# Reading a Nanobody Interface on the Ferric Uptake Regulation Protein

A leucine sits in a loop of the bacterial ferric uptake regulation protein, just after a glutamine and a pair of glycines. Together with nearby helices that mix hydrophobic and acidic side chains, this loop forms the target site for a nanobody of 121 residues.

The target sequence: MRTDRWFSDVEEYVKNAGHFRIHDILLLMNQGGLSISRASVYRAIDKLLKSGKIVQVSNGKERYFEYVQEKIHYHFRCKKCGKLLEFFFENIEKAIKESSRKLKIILTDQKLVLEGYCSRCSRVRK

The starting nanobody: QVQLVESGGGLVQAGGSLRLSCAASGFTFSTALMHWYRQAPGKEREWVAAIFIGISRTHYADSVKGRFTISRDNAKNTVYLQMNSLKPEDTAVYYCNVLVLSGGRPPSNYWGQGTQVTVSS

Backbone model:
């Protein structure tokens, strides 16, 4: 359908976007002579949400989304440059499982963000 | 580190052809949205063409439609601009461009250094 012609373009673009906001997609899809309507972008995003291919990941007032990916559970964010690293440590996973068992809770999702300074930014002091 | 390197520019007679290349690295090429722009002396940068790499969907400015073809080679991480039926008005520095979405950051535009195309009458 003509109203769905941009769905594949939007999906392909967001697969590698990491965390994204809808307004960022609107800006990107209208760069240059591209003229992808706001309605088409919102319809594509809604379709991806309803099919479970993207999820909302915001914990605050900012709404952002990510394409559903495999087991990348943990993030590090550099407070200076904003560099985002993805990592997994078996010992952290074990501690979380043990704690959930002791607390008698069931974890259905695990989001852990660590903040600090990356190797480059830790060498630069004020 | 994102790098875009254009090549293939040169001097050509009106009616001739050139093929520009943009070798890309430092980002996921297979799902990128990549563009060609051009800038003639004393004028603003003008959009020429775009390609959604993953599905090979192409778009063109009206001024080049039918004469220029944007394409890609996934094995070489390279975007091409085949320019046919060249006119003096096509004289410009041609730039390759990509928008990269990085998780947790605003999208960033990256530009190559440009390659000169000169079309003589």
């Amino acid at each position: 359908m003509r109203t769905d012609r941009w769905f594949s373009d939007v999906e392909e673009y967001v697969k590698n976007a990491g965390h994204f906001r809808i307004h960022d997609i609107l800006l990107l899809m209208n760069q240059g002579g591209l003229s992808i309507s706001r309605a088409s972008v919102y319809r594509a995003i809604d379709k991806l949400l309803k099919s479970g291919k993207i999820v909302q990941v915001s914990n605050g007032k900012e709404r952002y989304f990510e394409y559903v990916q495999e087991k990348i559970h943990y993030h590090f964010r550099c407070k200076k440059c904003g560099k985002l690293l993805e990592f997994f440590f078996e010992n952290i996973e074990k501690a979380i499982k043990e704690s959930s068992r002791k607390l008698k809770i069931i974890l259905t999702d695990q989001k852990l963000v660590l903040e600090g300074y990356c190797s480059r930014c830790s060498r630069v002091r004020k | 580190q994102v790098q875009l390197v254009e090549s293939g520019g040169g001097l050509v007679q009106a009616g001739g052809s050139l093929r520009l290349s943009c070798a890309a690295s430092g980002f996921t090429f297979s799902t990128a949205l990549m563009h060609w722009y051009r800038q003639a002396p004393g004028k603003e940068r003008e959009w020429v063409a775009a390609i959604f790499i993953g599905i090979s969907r192409t778009h063109y400015a009206d001024s080049v439609k039918g004469r220029f073809t944007i394409s890609r080679d996934n094995a070489k991480n390279t975007v091409y601009l085949q320019m046919n039926s060249l006119k003096p008005e096509d004289t410009a520095v041609y730039y390759c461009n990509v928008l990269v979405l990085s998780g947790g950051r605003p999208p960033s535009n990256y530009w190559g250094q440009g390659t000169q195309v000169t079309v003589s009458s």

Every structure and outcome here is a computer prediction, and none is a laboratory measurement. Residues are numbered sequentially along each chain, without an antibody numbering scheme, and CDR1, CDR2 and CDR3 are the binder's recognition loops. Each step alters the best design so far, called the reference, and is compared with it.

## Step 1. Leu99→Tyr

The binder's Leu99, in CDR3, rests against target Leu28 and hydrogen-bonds through its backbone to target Tyr13. True or false: does Leu99→Tyr strengthen predicted binding?

Prediction: False; binding is essentially unchanged, and the reference stays.

Tyrosine keeps those contacts and also reaches target Leu27 and Gln31, while binder Asn97 loses its hydrogen bond to Gln31. There seems to be room for a ring, with gains and losses perhaps cancelling.

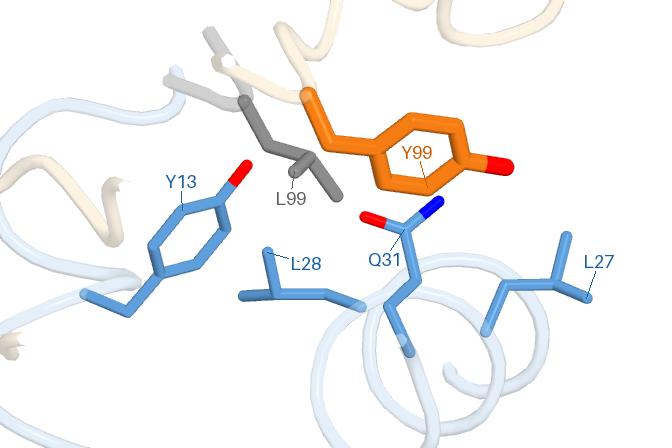
Leu99→Tyr, with the old side chain gray, the new one orange, and target Tyr13, Leu27, Leu28 and Gln31 blue. These views use one predicted model apiece and draw its polar contacts as dashes; the discussion ignores those that don't recur across predictions.

## Step 2. His59→Lys and Pro107→Tyr

His59 in CDR2 lies against target Trp6 and Leu34, and Pro107 in CDR3 touches target Asp24. Do His59→Lys and Pro107→Tyr do anything to binding at all?

Prediction: Yes, they weaken it, and both are dropped.

The variant has no reliable placement on the target, so its contacts cannot be read. Lysine may replace a flat ring poorly, or CDR3 may be unsettled by tyrosine; the pairing leaves the cause open.

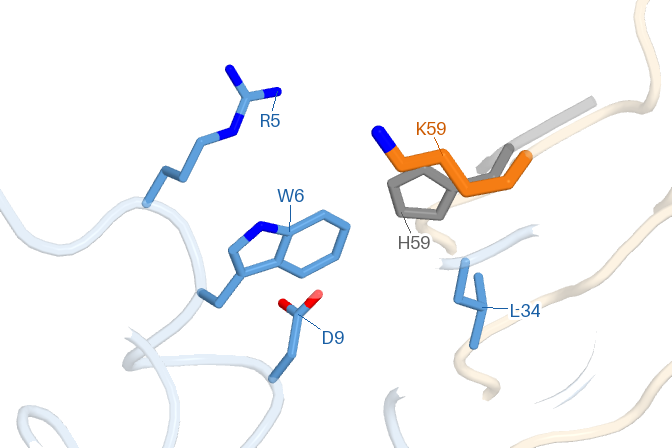
His59→Lys, with target Arg5, Trp6, Asp9 and Leu34.

## Step 3. Phe52→Arg and Asn97→His

Phe52 in CDR2 sits among target Trp6, Asp9, Met29 and Leu34, while Asn97 in CDR3 hydrogen-bonds to target Gln31. Is binding preserved with Phe52→Arg and Asn97→His?

Prediction: No, it is greatly reduced, and the reference stands.

No dependable complex emerges. Placing a charge in a largely hydrophobic patch is a plausible cause, although the bulkier histidine may also disturb the fit at Gln31.

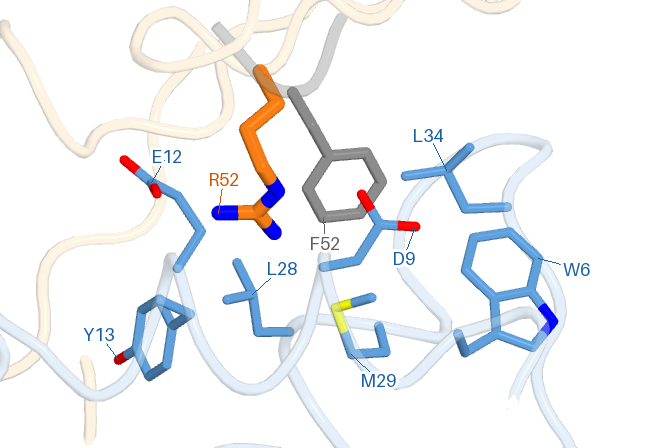
Phe52→Arg amid target residues including Trp6, Asp9, Tyr13, Met29 and Leu34.

## Step 4. Phe52→Tyr and Gly104→Asn

Consider the same phenylalanine, beside target Met29 and Leu34, along with CDR3's Gly104, which only grazes target His19. In your view, do Phe52→Tyr and Gly104→Asn make the modelled binder stick better?

Prediction: No, they make binding worse, so neither is kept.

Again the binder's position is uncertain. Tyrosine adds only a hydroxyl, but burying one without a partner is costly. That could explain the result, as could lost flexibility at binder position 104.

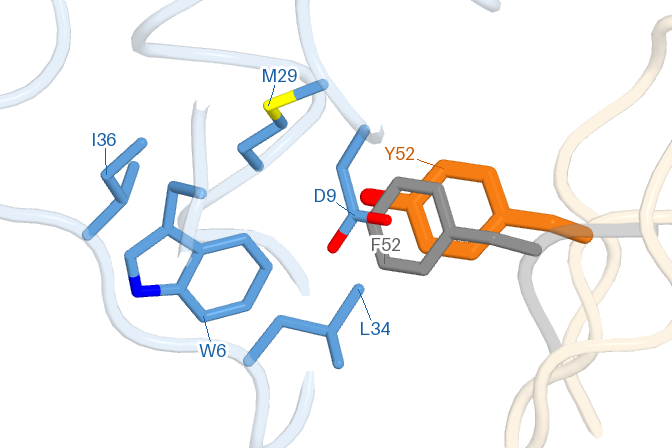
Phe52→Tyr, with target Trp6, Asp9, Met29, Leu34 and Ile36.

## Step 5. Gly104→Lys

Now the binder's Gly104, with its faint contact to target His19, changes alone. True or false: does Gly104→Lys strengthen predicted binding?

Prediction: False; binding stays about the same, and glycine remains.

The lysine finds no lasting partner on the target. This position apparently does not require glycine, which shifts suspicion in step 4 toward Phe52→Tyr without proving it responsible.

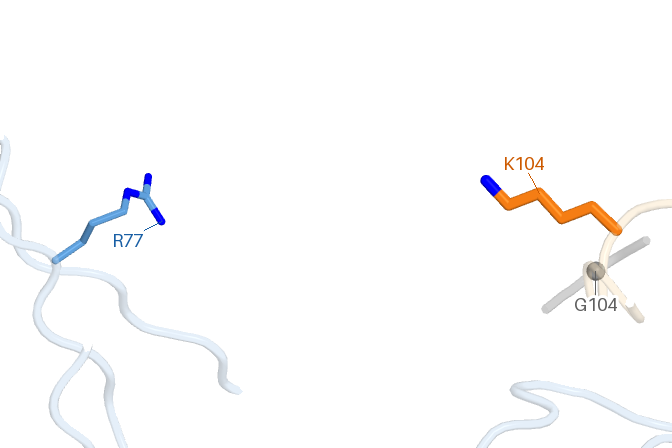
Gly104→Lys, with target Arg77.

## Step 6. Thr28→His

Thr28 in CDR1 leans on target Asn16. Does Thr28→His have any effect on binding?

Prediction: Not really; it is neutral, and the reference keeps threonine.

Histidine meets the same asparagine. Binder Thr31 and Ile55 add packing against target Asn16 and Glu12 respectively, a reminder that extra contacts need not make a better design.

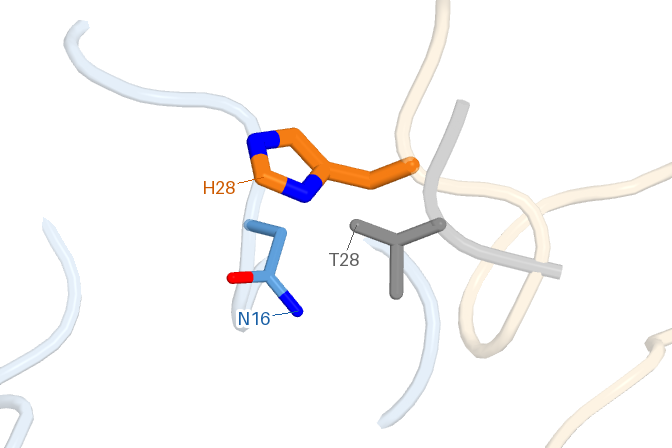
Thr28→His beside target Asn16.

## Step 7. Gly103→Ala

Gly103 in CDR3 just brushes target Ala17 and His19. Is binding preserved in the Gly103→Ala variant?

Prediction: Yes, it is essentially preserved, though the change is not adopted.

Alanine contacts target Tyr64, while binder Leu99 loses its backbone hydrogen bond to target Tyr13. The loop may simply be trading one modest interaction for another.

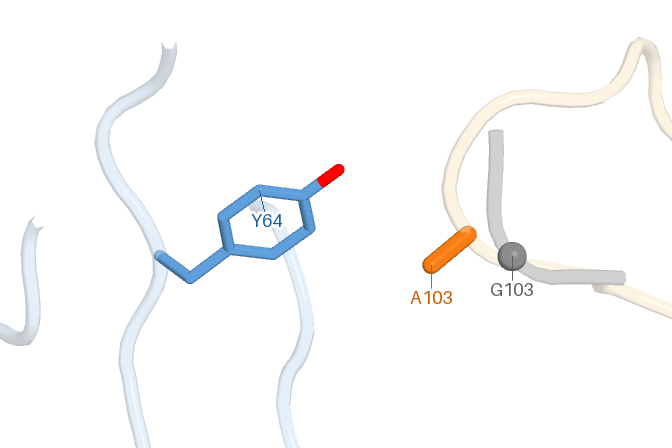
Gly103→Ala near target Tyr64, with the old binder laid onto the new pose.

## Step 8. His35→Arg

His35 in CDR1 nestles against Gln31 and Leu34 of the target's loop. Would you expect His35→Arg to make the binder stick better?

Prediction: No, it makes binding far worse, and histidine stays.

The variant yields no trustworthy arrangement of the two proteins. Arginine is long and charged, and this stretch of the target loop offers no acidic partner, so crowding and buried charge are likely explanations.

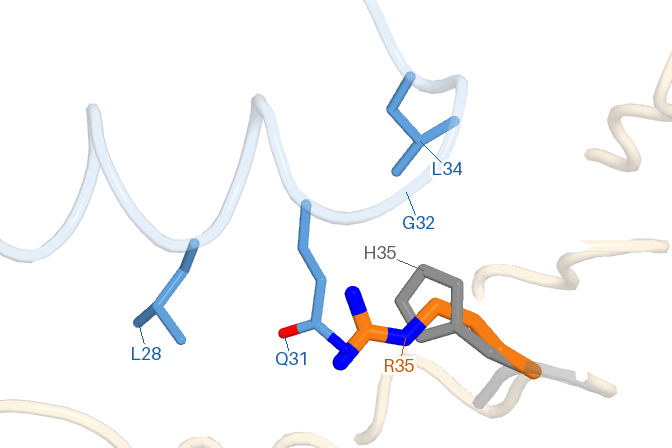
His35→Arg laid onto the earlier design's pose, with target Leu28, Gln31, Gly32 and Leu34.

## Step 9. Ile55→Ala

Ile55 in CDR2 presses against target Asp9. True or false: does Ile55→Ala strengthen predicted binding?

Prediction: True, binding improves, and this variant becomes the reference.

The binder shifts on the target. The backbone of its Ala55 hydrogen-bonds to target Glu12, and its Ile53 now meets target Tyr13 and Asn16. Some contacts go, including binder Thr28 with target Asn16 and binder Phe52 with target Trp6. Removing a bulky hydrophobic group from an acidic surface probably lets the CDR2 backbone settle closer.

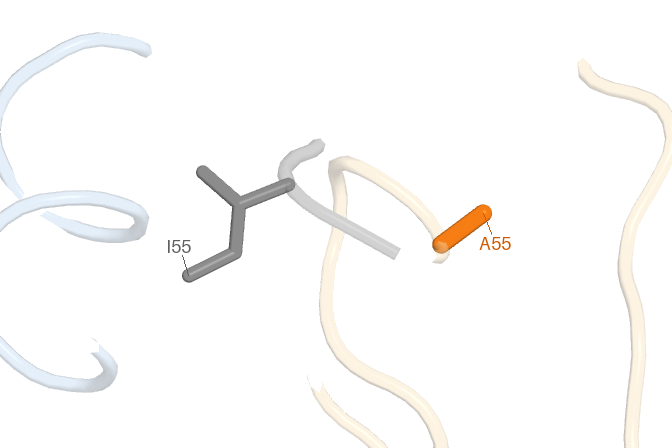
Ile55→Ala, with the old binder laid onto the new pose and no target residue near enough to draw.

## Step 10. Ile53→Pro

Ile53 in CDR2 now lies on target Tyr13 and Asn16. Does Ile53→Pro do anything to binding?

Prediction: Yes, it strengthens it, and Pro53 joins Ala55 in the reference.

Proline keeps both partners. Binder Phe52 gains contact with target Glu12 and Tyr13, and binder His35 hydrogen-bonds to target Gln31. Proline restricts the backbone and sits well against aromatic rings, so it may hold CDR2 in a shape that suits the helix.

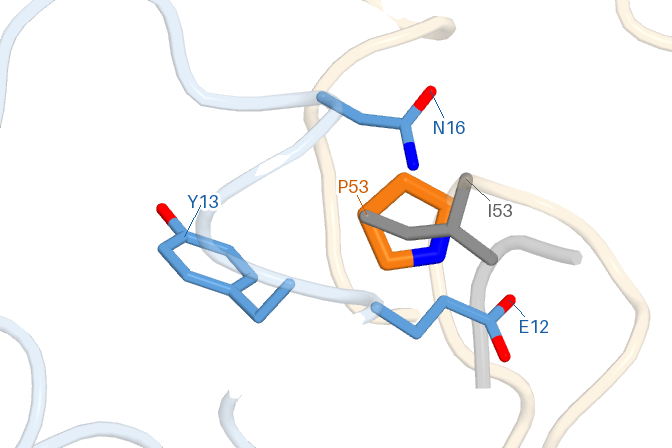
Ile53→Pro, with target Glu12, Tyr13 and Asn16.

## Step 11. Thr31→Ile and Leu99→Gly

Thr31 in CDR1 touches target Asn16, and Leu99 in CDR3 covers target Leu28. Is binding preserved with Thr31→Ile and Leu99→Gly?

Prediction: No, it is reduced, and both changes are discarded.

Isoleucine still touches Asn16, but glycine scarcely reaches target Tyr13, Leu28 or Gln31, and binder His35 loses its hydrogen bond. Since tyrosine is tolerated at position 99, missing bulk is a reasonable suspect, though neither change is tested alone.

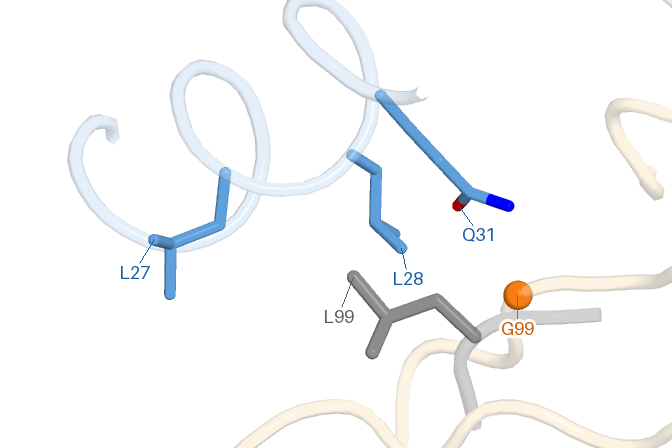
Leu99→Gly, with target Leu27, Leu28 and Gln31.

## Step 12. Ser30→Gly

Ser30 in CDR1 makes only glancing contact with target Asn16. What is your view: does Ser30→Gly make the modelled binder stick better?

Prediction: No, binding stays roughly where it is, and so does the reference.

Glycine is similarly peripheral and no other contact changes, suggesting that the serine hydroxyl contributes little.

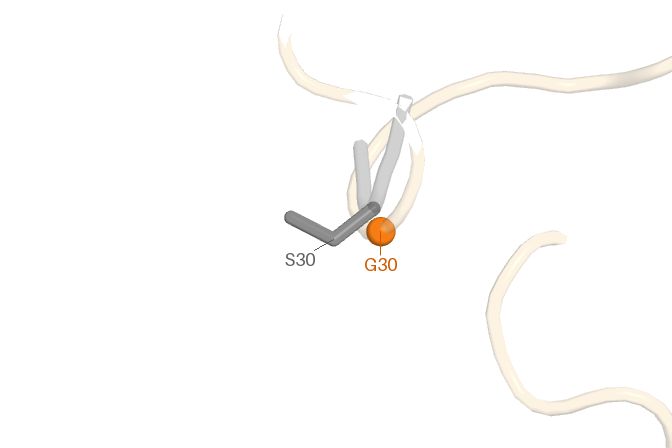
Ser30→Gly, with no target residue close enough to show.

## Step 13. Gly54→Arg

Gly54 in CDR2 hydrogen-bonds through its backbone to target Glu12. True or false: does Gly54→Arg strengthen predicted binding?

Prediction: False; binding gets weaker, and glycine is retained.

Arginine forms no salt bridge with the glutamate, instead touching and hydrogen-bonding to target Asn16. The backbone bonds from binder positions 54 and 56 to Glu12 disappear, and binder Phe52 leaves target Leu34. Glycine probably permits a turn that a large side chain distorts.

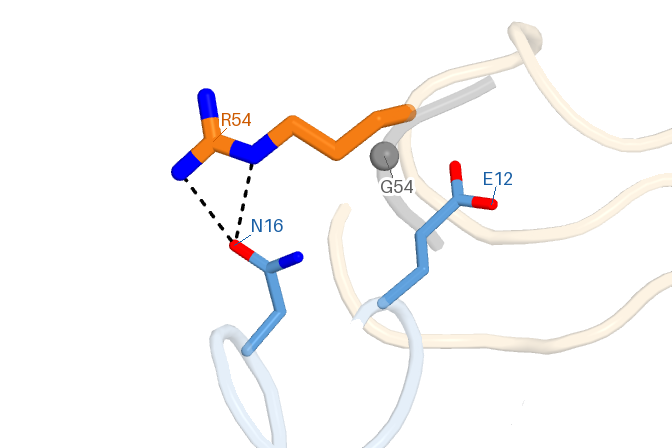
Gly54→Arg, with target Glu12 and Asn16.

## Step 14. His35→Tyr

The binder's His35 now hydrogen-bonds to target Gln31 while resting against both it and Leu34. Does His35→Tyr affect binding at all?

Prediction: Yes, it weakens it, and the reference holds.

Tyrosine still touches Gln31 but hydrogen-bonds to the backbone of target Leu28 instead. Neither it nor binder Leu33 keeps contact with target Leu34. Taken with the arginine result, this suggests a space that fits histidine and accommodates larger residues badly.

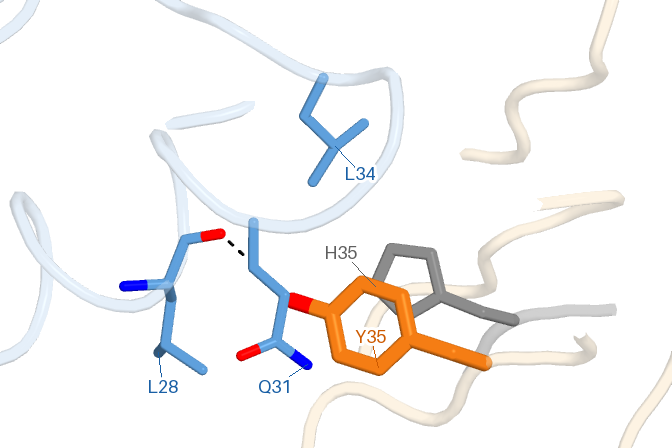
His35→Tyr, with target Leu28, Gln31 and Leu34.

## Step 15. Pro53→Tyr and Pro107→Glu

Pro53 in CDR2 contacts target Tyr13 and Asn16, while Pro107 in CDR3 now rests on target Leu27. Is binding preserved with Pro53→Tyr and Pro107→Glu?

Prediction: No, it is reduced, so both prolines stay.

Tyrosine keeps the same partners, but binder Phe52 loses target Glu12 and Tyr13, the contacts that arrive with Pro53. Binder Leu33 also loses target Leu34. Glutamate hardly reaches Leu27 and may be repelled by target Asp24, so either change could be at fault.

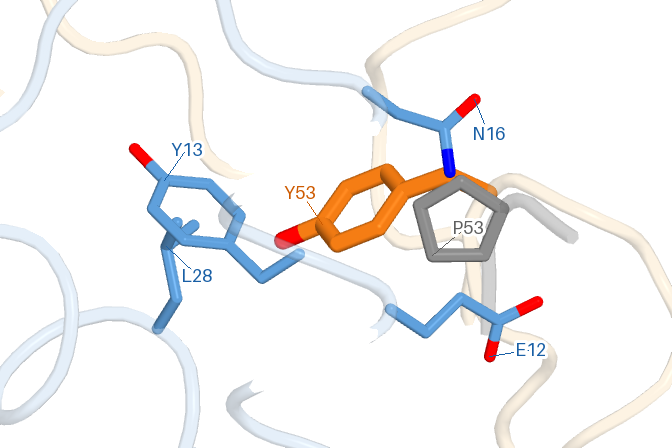
Pro53→Tyr, with target Glu12, Tyr13, Asn16 and Leu28.

## Step 16. Ser56→Arg

Ser56 in CDR2 hydrogen-bonds to target Glu12 through both backbone and side chain. Would you expect Ser56→Arg to make the binder stick better?

Prediction: No, binding remains about level, and serine is kept.

The backbone bond survives, the side-chain bond goes, and no salt bridge appears. The backbone therefore seems the more important part of this residue.

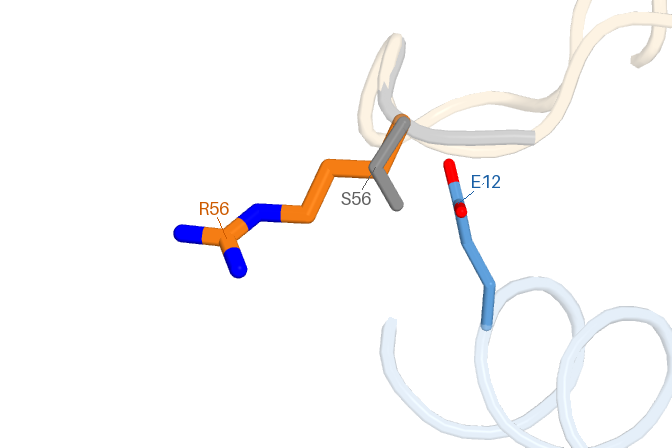
Ser56→Arg beside target Glu12.

## Step 17. Thr31→Arg and Leu101→Arg

Thr31 in CDR1 meets target Asn16, and Leu101 in CDR3 lies against target Asp24 and Leu28. True or false: do Thr31→Arg and Leu101→Arg strengthen predicted binding?

Prediction: True, binding improves, and both enter the reference.

Binder Arg31 spans target Asn16 and Ala17. Binder Arg101 forms a salt bridge with target Asp24, although it also lies against the like-charged target Arg21, and binder His35 loses its hydrogen bond. The bridge and the wider CDR1 contact may outweigh those costs, but the credit belongs to the pair.

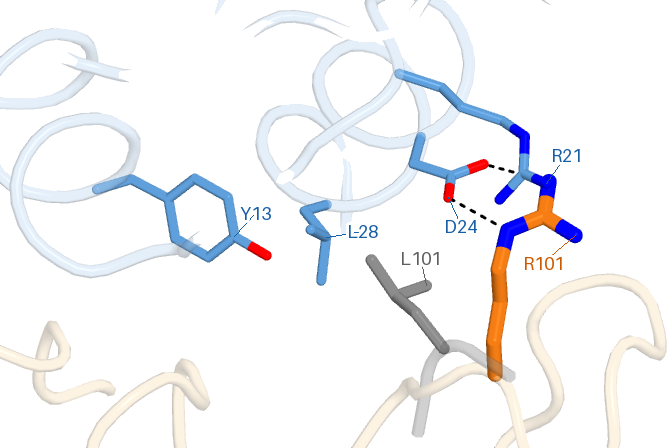
Leu101→Arg, with target Tyr13, Arg21, Asp24 and Leu28.

## Step 18. Arg105→Lys and Pro107→Leu

In CDR3, Arg105 has no persistent target contact, while Pro107 touches target Asp24 and Leu27. Do Arg105→Lys and Pro107→Leu do anything to binding?

Prediction: Not really; together they are neutral, and the reference is unchanged.

Lysine is likewise unengaged, and leucine takes over proline's contacts. Position 107 appears able to use another nonpolar side chain.

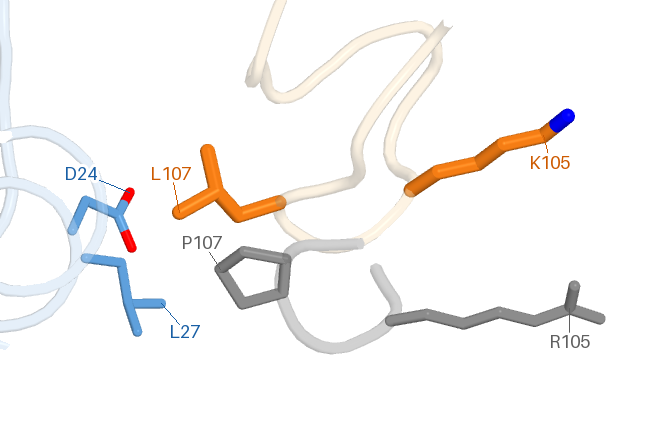
Pro107→Leu and Arg105→Lys, with target Asp24 and Leu27.

## What this target wants from a binder

The best design carries Thr31→Arg, Ile53→Pro, Ile55→Ala and Leu101→Arg. It is predicted to bind far better than the starting nanobody, and its interface is modelled with confidence.

Its sequence: QVQLVESGGGLVQAGGSLRLSCAASGFTFSRALMHWYRQAPGKEREWVAAIFPGASRTHYADSVKGRFTISRDNAKNTVYLQMNSLKPEDTAVYYCNVLVRSGGRPPSNYWGQGTQVTVSS

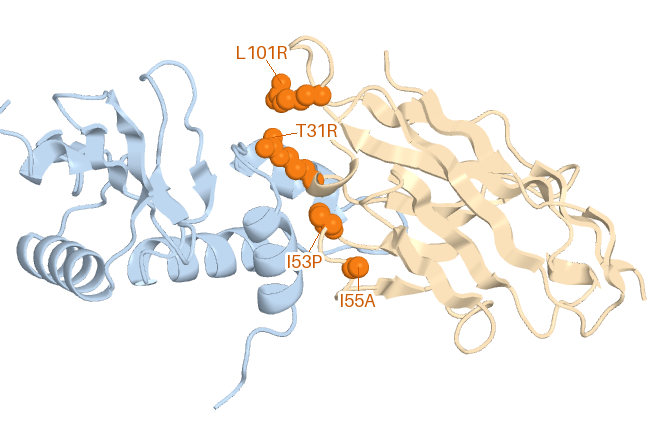
The final complex, with the target pale blue, the binder pale orange and the side chains that differ from the start as orange spheres.

Along the target helix bearing Asp9, Glu12 and Tyr13, the predictions favor a compact CDR2. Binder Phe52 supplies a nonpolar ring, Pro53 appears to set the loop's shape, and the small Gly54 and Ala55 join residues 56 and 57 in offering backbone hydrogen bonds to target Glu12. Binder Arg57 adds a salt bridge to target Asp9.

At the target's loop, they favor a close fit. Binder Leu33, His35, Ala50, Phe52 and His59 surround target Leu34, framework Trp47 covers the target's glycine pair, and binder Asn97 and Asn109 hydrogen-bond to target Gln31. Several of these positions are never varied, so their roles rest on modelled contacts alone.

Near target Leu27 and Leu28, the predictions favor hydrophobic bulk at binder position 99 and accept proline or leucine at 107. Arginines at binder positions 31 and 101 are favored together, the latter facing target Asp24. The changes tried at binder positions 28, 30, 56, 103 and 105, like lysine at 104, make little difference.

The clearest things to avoid in the binder are arginine or tyrosine at 35 and arginine at 54. Paired changes also cast doubt on more polar residues at 52, tyrosine at 53, lysine at 59, histidine at 97, glycine at 99, and glutamate or tyrosine at 107. A nearby acid on the target is not sufficient reason to add a positive charge: the predictions favor one where it can reach a partner and leave the backbone's contacts intact.